Engineer: The binder covers a mostly helical patch of a GIY-YIG nuclease family protein from Ruminococcus. The target sequence is: MAYYIYVLRCKGDTLYTGITPDLRRRMRQHCGQLAGGAKYTHSHKPEALLRVWETVDHTAAARFECAFKQLTRIQKEQLLQIPEQWDAFLSLDAEPAAYAPIETLPLADYLRKSTPKKSD

The starting antibody Fv is: VH: QVQLVESGGGVVQPGRSLRLSCAASGFTLKKHTMHWVRQTPDRGLEWVAIINSLFDTQFYADSVKGRFTISRDNYKNTLYLQMNSLRAEDTAVYFCARGDFKEAGALIMEYWGQGTLVTVSS VL: DIQMTQSPSTLSASVGDRVTITCRASQSVNSFLAWYQQKPGKAPKLLIYKASTLHTGVPSRFSGSGSGTEFTLTISGLQPDDFVTYYCLQLNNLPTFGQGTKVEIK

Predicted starting complex, target first:
């Protein structure tokens, strides 16, 4: 089962990095549509989904997340602009194919639409 | 054709201010990370400031932090360097340069202007 | 900040010579190292990026090597136009240049 590393831009021009096996469910949690969101994103609302990488499992995702979090802000910004070059930024003992950037849809595309209930 | 043209250099006294301009043509300035770099004969090239395309965040060399401000006007397609509290060591030729992130390892300054001279002296 | 120490500061050589310029970083810059050439009165010109990738239009007598903290620029068979100044630049963090190497005719 695939695992994902994602980076959100949040209120206050901040970055939040996380991992999940289910990107759609996790985005809904961060945006308050499902229970289980992060404490940080509760007080710093997500504004955009910036980048997502796919990998094979939780352990691989956690390694990438840990390494990404150790980067300085300017290094994070550089990697986010050229996500396929992650191996130039991160010293992971892994082949370049171990982490694949995937198409990042607008954050709203991961969320449920509100449908008004009709009471006729 | 990508072109960058600096202007606004001149002779100023220490403690005064000066604003440099970098007019960009052949590309949209907002879509690219931009730098200011300065040069003296004795110190060579010194990076000064960056403005990031993704977030409009700015970073500065320690030697200018708190005194210089990088900014851009996307309507005029022009990059600026506001230089306050100028010192003699700020005397240099100032270049603007465009960063390019689309190629492998392309965190580089590929396109440069020809520079504008700033002289800070009494 | 990452400090770049470039050596030598000045290098004397003859047309046809092979020369090597070295840059050392105070901490790892991975492969985020570029080499620039600068002729007097002109803006710097990119030669090599990502430590060893030759920029489009640059003659093959230029080559780069290294990773992490130690990098070299090699010019094999110096030409008259090569007697100018060279700089390394790291872009792994806030950009920093080496001090430069002036290549002079012997």
């Amino acid at each position: 089962m695939a695992y994902y590393i994602y980076v959100l831009r949040c209120k206050g021009d901040t970055l939040y990095t996380g991992i999940t096996p289910d990107l759609r469910r996790r985005m809904r949690q961060h945006c308050g549509q499902l229970a289980g969101g992060a404490k940080y994103t509760h007080s710093h609302k997500p504004e955009a989904l910036l980048r997502v990488w796919e990998t094979v499992d939780h352990t691989a995702a956690a390694r990438f997340e840990c390494a990404f979090k150790q980067l300085t802000r300017i290094q994070k910004e550089q990697l986010l602009q050229i996500p396929e070059q992650w191996d130039a930024f991160l010293s992971l003992d892994a082949e370049p194919a171990a982490y694949a950037p995937i198409e990042t849809l607008p954050l709203a595309d991961y969320l449920r639409k509100s449908t008004p209930k009709k009471s006729d | 054709q990508v072109q960058l043209v600096e202007s606004g250099g001149g002779v100023v006294q220490p403690g005064r201010s000066l604003r440099l301009s970098c007019a960009a043509s052949g590309f949209t300035l907002k879509k690219h990370t931009m730098h200011w770099v300065r040069q003296t004969p004795d110190r060579g090239l010194e990076w000064v400031a960056i403005i990031n395309s993704l977030f409009d965040t700015q970073f500065y060399a320690d030697s200018v932090k708190g005194r210089f401000t990088i900014s851009r006007d996307n309507y005029k397609n022009t990059l600026y360097l506001q230089m306050n509290s100028l010192r003699a060591e700020d005397t240099a030729v100032y270049f603007c340069a465009r960063g390019d992130f689309k190629e492998a390892g392309a965190l580089i300054m590929e396109y440069w202007g020809q520079g504008t001279l700033v002289t800070v002296s009494s | 900040d990452i400090q770049m120490t470039q050596s030598p500061s000045t290098l004397s050589a003859s047309v046809g010579d092979r020369v090597t310029i070295t840059c050392r970083a105070s901490q790892s810059v991975n492969s985020f190292l570029a080499w620039y050439q600068q002729k007097p009165g002109k803006a710097p010109k990119l030669l090599i990026y990502k430590a060893s990738t030759l920029h489009t239009g640059v003659p093959s007598r230029f080559s780069g090597s290294g990773s992490g903290t130690e990098f070299t620029l090699t010019i094999s068979g110096l030409q008259p136009d090569d007697f100018v100044t060279y700089y390394c630049l790291q872009l792994n963090n806030l950009p920093t240049f080496g001090q430069g190497t002036k290549v002079e005719i012997k």

How should I read the results?

Analyst: All structures and outcomes here are predictions, not experimental measurements. Numbering runs sequentially along each chain. Binder residues carry HC or LC, for heavy or light chain, and unlabelled residues are the target's.

Engineer: What does HC F101Y do? That CDR-H3 phenylalanine rests on Q81.

Analyst: The mutant scores level with the template, our best design so far, which stays. Tyrosine keeps Q81 and reaches I82, so the hydroxyl seems to fit without adding much.

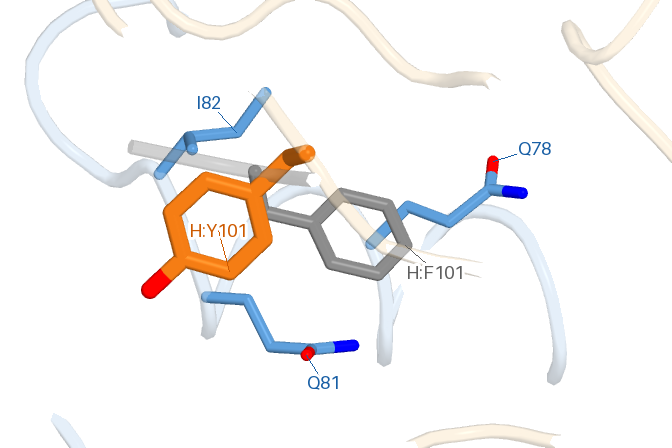
HC F101Y beside Q78, Q81 and I82, with the old side chain gray, the new one orange and target residues blue. Here and below, any dashes link polar atoms that lie close in one sampled model; the description keeps to bonds found in a majority of the models.

Engineer: HC N52, in CDR-H2, lies against E77 and hydrogen-bonds to it. What about HC N52K?

Analyst: Predicted binding is far weaker, with no reliable pose. Lysine complements glutamate in charge, but is probably too long for such a close contact.

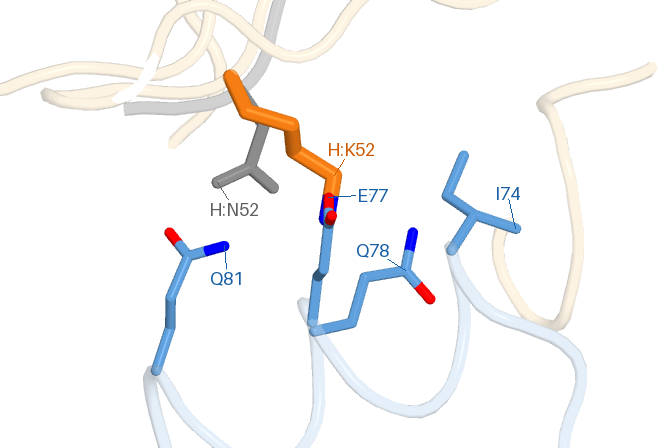
HC N52K laid onto the template's pose, with I74, E77, Q78 and Q81.

Engineer: And HC T33I with HC K102Y? The CDR-H1 threonine grazes Q81, and the lysine has no lasting contact.

Analyst: This mutant ranks far worse and cannot be placed confidently. A greasier side chain may not suit the polar Q81, but either swap could be responsible.

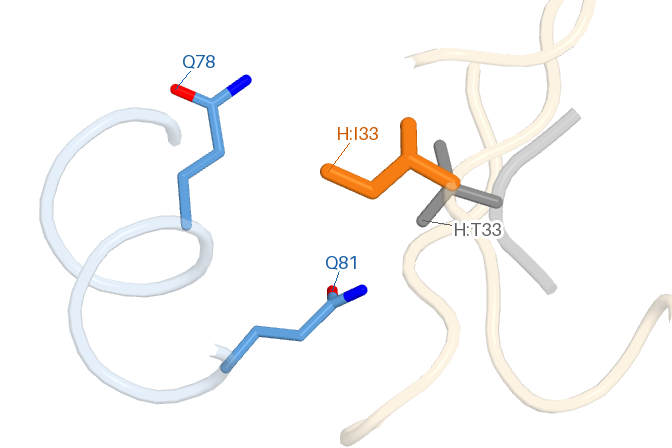
HC T33I with Q78 and Q81.

Engineer: In CDR-L3, LC N93 hydrogen-bonds to T72. How does LC N93Q fare?

Analyst: It scores far below the template, and its pose is uncertain. The amide is the same, so the extra methylene may put it out of register with T72.

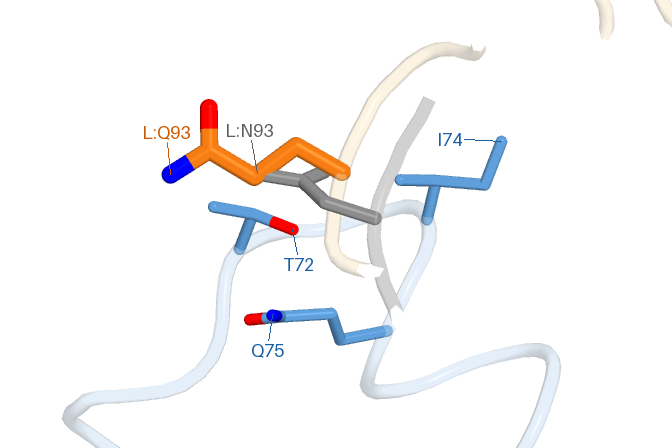
LC N93Q with T72, I74 and Q75.

Engineer: Take HC F101R with LC N93L, replacing the ring on Q81 and the amide bonded to T72.

Analyst: Predicted binding is much weaker, and no dependable complex emerges. Leucine cannot make that side-chain hydrogen bond, and arginine trades a ring for a flexible charge. Either could matter.

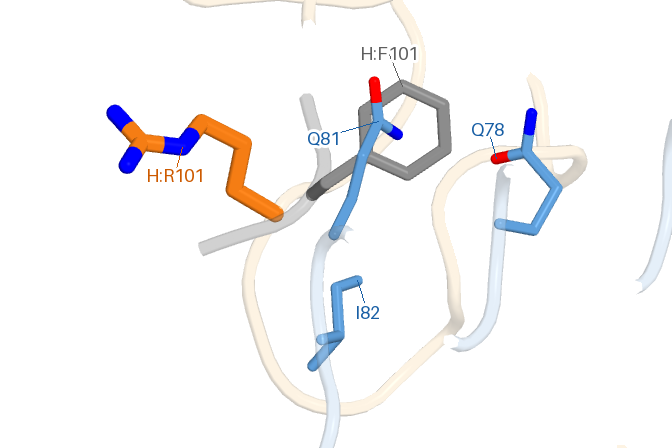
HC F101R with Q78, Q81 and I82.

Engineer: HC I50 and LC L94 both press on I74. What happens with HC I50W and LC L94D?

Analyst: The pair ranks far worse, without a trustworthy pose. Tryptophan may crowd I74, while aspartate would put a charge against its hydrocarbon side chain. The effects can't be separated.

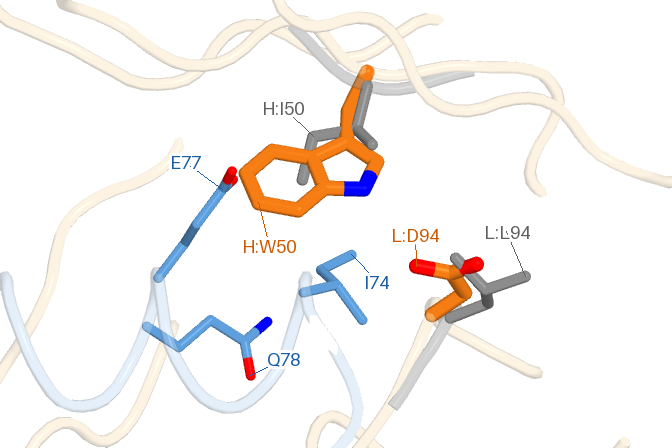
HC I50W and LC L94D laid onto the template's pose, with I74, E77 and Q78.

Engineer: How about HC L54Q with LC F32Y? The leucine leans on Q81, and the CDR-L1 ring covers A88 and F89.

Analyst: That mutant scores far below the template, with no settled placement. Both swaps add polarity, which may be costly against A88 and F89, though neither is isolated.

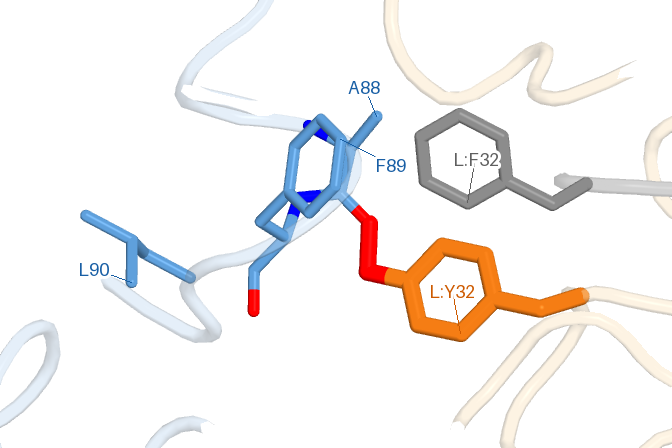
LC F32Y with A88, F89 and L90.

Engineer: LC N92 hydrogen-bonds to Q75 through its backbone. What does LC N92E give?

Analyst: Much weaker predicted binding, and no convincing pose. Glutamate has the same backbone, so that bond doesn't explain the result. The added length or charge may be at fault.

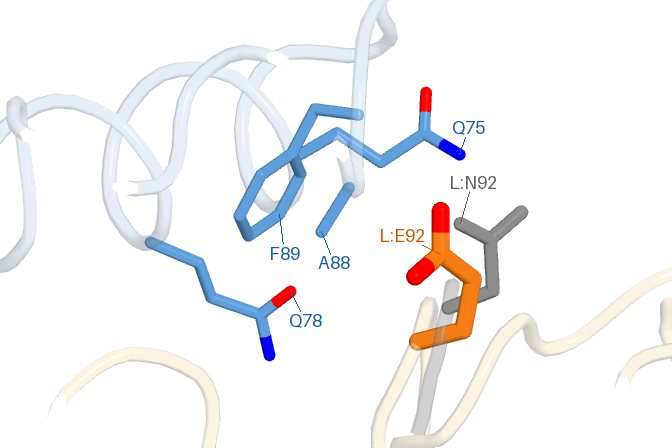
LC N92E with Q75, Q78, A88 and F89.

Engineer: Consider HC T57S with LC S31K. The threonine packs against E77 and hydrogen-bonds to it, while the serine makes no regular contact.

Analyst: This mutant ranks better and becomes the template. HC S57 keeps the hydrogen bond without the packing, and LC K31 just brushes A88. HC N52 stops packing against E77, and HC L107 leaves F89. The hydroxyl seems to suffice at HC 57, but the contacts don't explain the gain or show which swap supplies it.

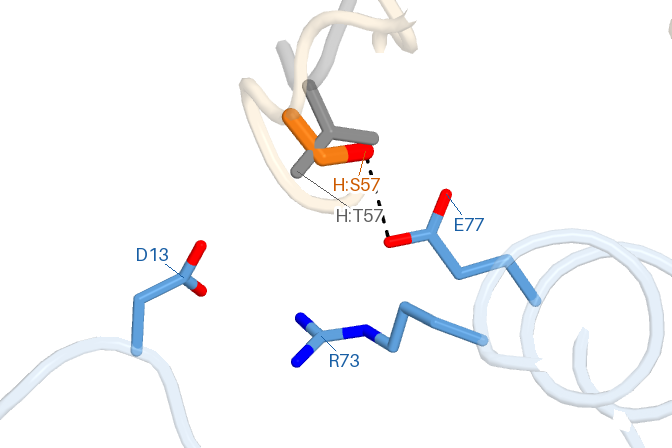
HC T57S with D13, R73 and E77.

Engineer: What of LC N30R with LC L94T? The asparagine sits against A88, and the leucine against I74.

Analyst: It ranks worse, so the template stays. Arginine only skims Q70, L71, Q75 and F89, and threonine hardly reaches I74, although HC F101 picks up I82. Trading two snug contacts for glancing ones plausibly accounts for the drop.

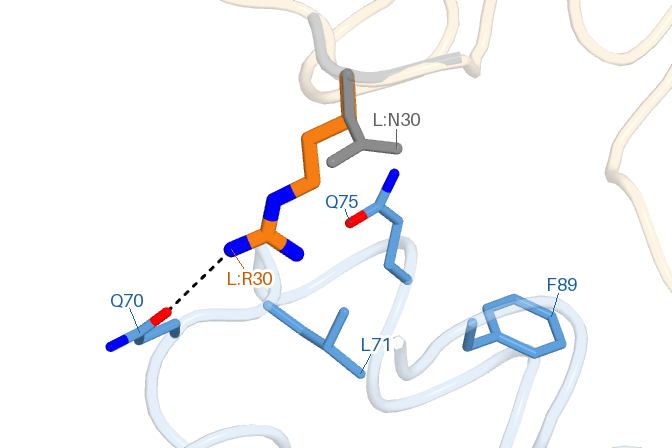
LC N30R with Q70, L71, Q75 and F89, the old binder laid onto the new pose.

Engineer: HC L54 and HC F101 both lie against Q81. What if HC L54K joins HC F101Y?

Analyst: Predicted binding is essentially unchanged, and neither swap is kept. Tyrosine hydrogen-bonds to Q81 and meets I82. Lysine still rests on Q81 but comes near the like-charged R51, so a gain and a cost may cancel. Since HC 54 tolerates a polar residue here, LC F32Y looks the likelier problem in the earlier pair.

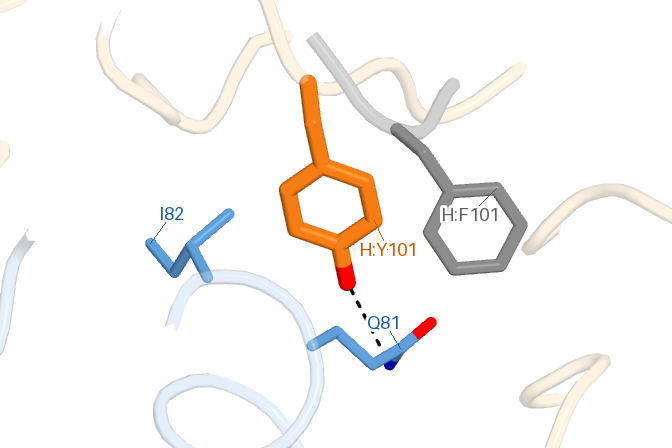
HC F101Y with Q81 and I82.

Engineer: In CDR-H2, HC F55 spans L50, E77, L80 and Q81. How does HC F55L compare?

Analyst: It scores above the template and replaces it. Leucine holds L50 and E77 and adds R9, while its neighbor HC L54 now covers L80. A smaller hydrophobic side chain may let the loop settle more comfortably.

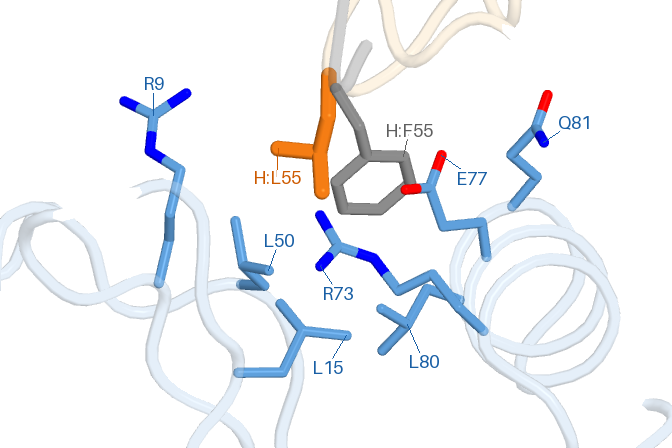
HC F55L with R9, L15, L50, R73, E77, L80 and Q81.

Engineer: HC N52 still hydrogen-bonds to E77. What about HC N52T?

Analyst: Predicted binding is stronger, and the swap is carried forward. Threonine keeps the bond and restores packing against E77. Taken with the lysine result, this suggests the position suits a short hydrogen-bond donor.

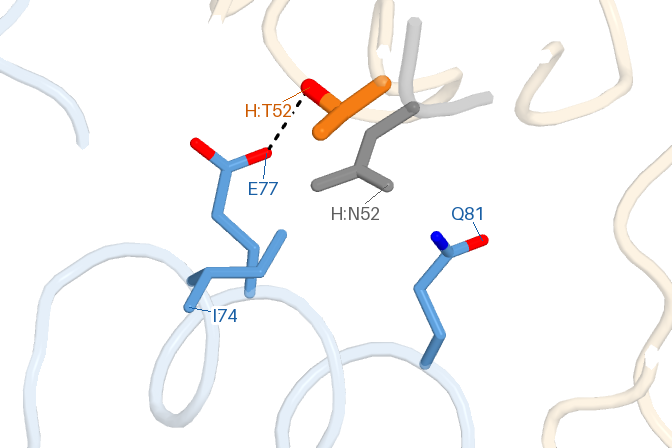
HC N52T with I74, E77 and Q81.

Engineer: And HC T33D with HC L107I? The threonine only grazes Q81, and the CDR-H3 leucine lies on Q78 and I82.

Analyst: The mutant ranks better and becomes the template. Aspartate hydrogen-bonds to Q81, and isoleucine sits on Q78 and F89. HC F101 gains Q78, and the HC G105 backbone bonds to Q85. HC S53 loses its bond to Q81, and LC N92 loses one to Q75, though its backbone bond remains. An acceptor for the Q81 amide and a better-seated CDR-H3 could both help, so neither swap gets sole credit.

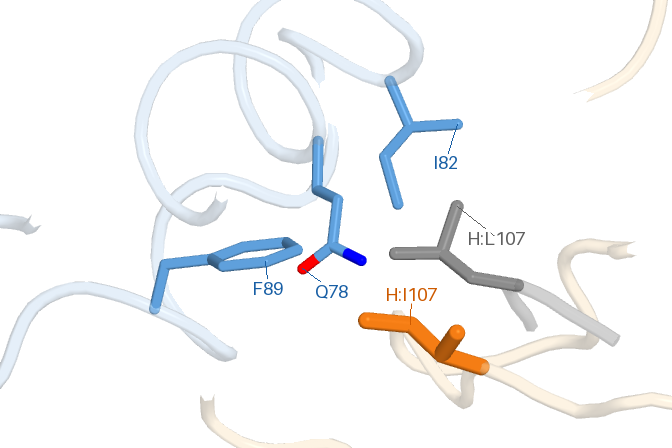
HC L107I with Q78, I82 and F89.

Engineer: Which design comes out best overall?

Analyst: That last mutant, carrying HC T33D, HC N52T, HC F55L, HC T57S, HC L107I and LC S31K. It scores far above the start, with a confidently predicted interface. Its sequence is: VH: QVQLVESGGGVVQPGRSLRLSCAASGFTLKKHDMHWVRQTPDRGLEWVAIITSLLDSQFYADSVKGRFTISRDNYKNTLYLQMNSLRAEDTAVYFCARGDFKEAGAIIMEYWGQGTLVTVSS VL: DIQMTQSPSTLSASVGDRVTITCRASQSVNKFLAWYQQKPGKAPKLLIYKASTLHTGVPSRFSGSGSGTEFTLTISGLQPDDFVTYYCLQLNNLPTFGQGTKVEIK

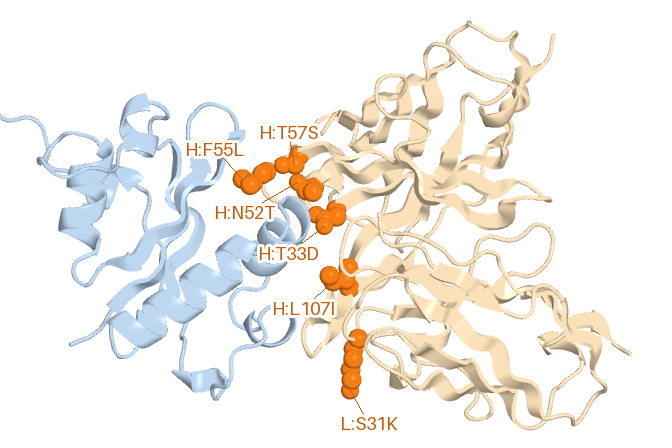
The whole final complex, target pale blue and binder pale orange, with side chains that differ from the start as orange spheres.

Engineer: So what does this target want from a binder?

Analyst: The predictions favor short polar side chains facing its helix: HC T52 and HC S57 at E77, with the serine also bonding to R73, and HC D33 at Q81. On the light chain, they favor keeping LC N93 at T72 and LC N92 at Q75.

Around those bonds, they favor hydrophobic cover. HC I50, HC F59 and LC L94 surround I74, HC L54 and HC L55 reach L80 and L50, and LC F32 and HC I107 share F89. Either phenylalanine or tyrosine at HC 101 appears to suit Q81.

The predictions argue against longer side chains at HC 52, LC 92 and LC 93, even when the charge looks complementary. Less certainly, since those swaps come in pairs, they discourage extra bulk or polarity against I74, A88 and F89.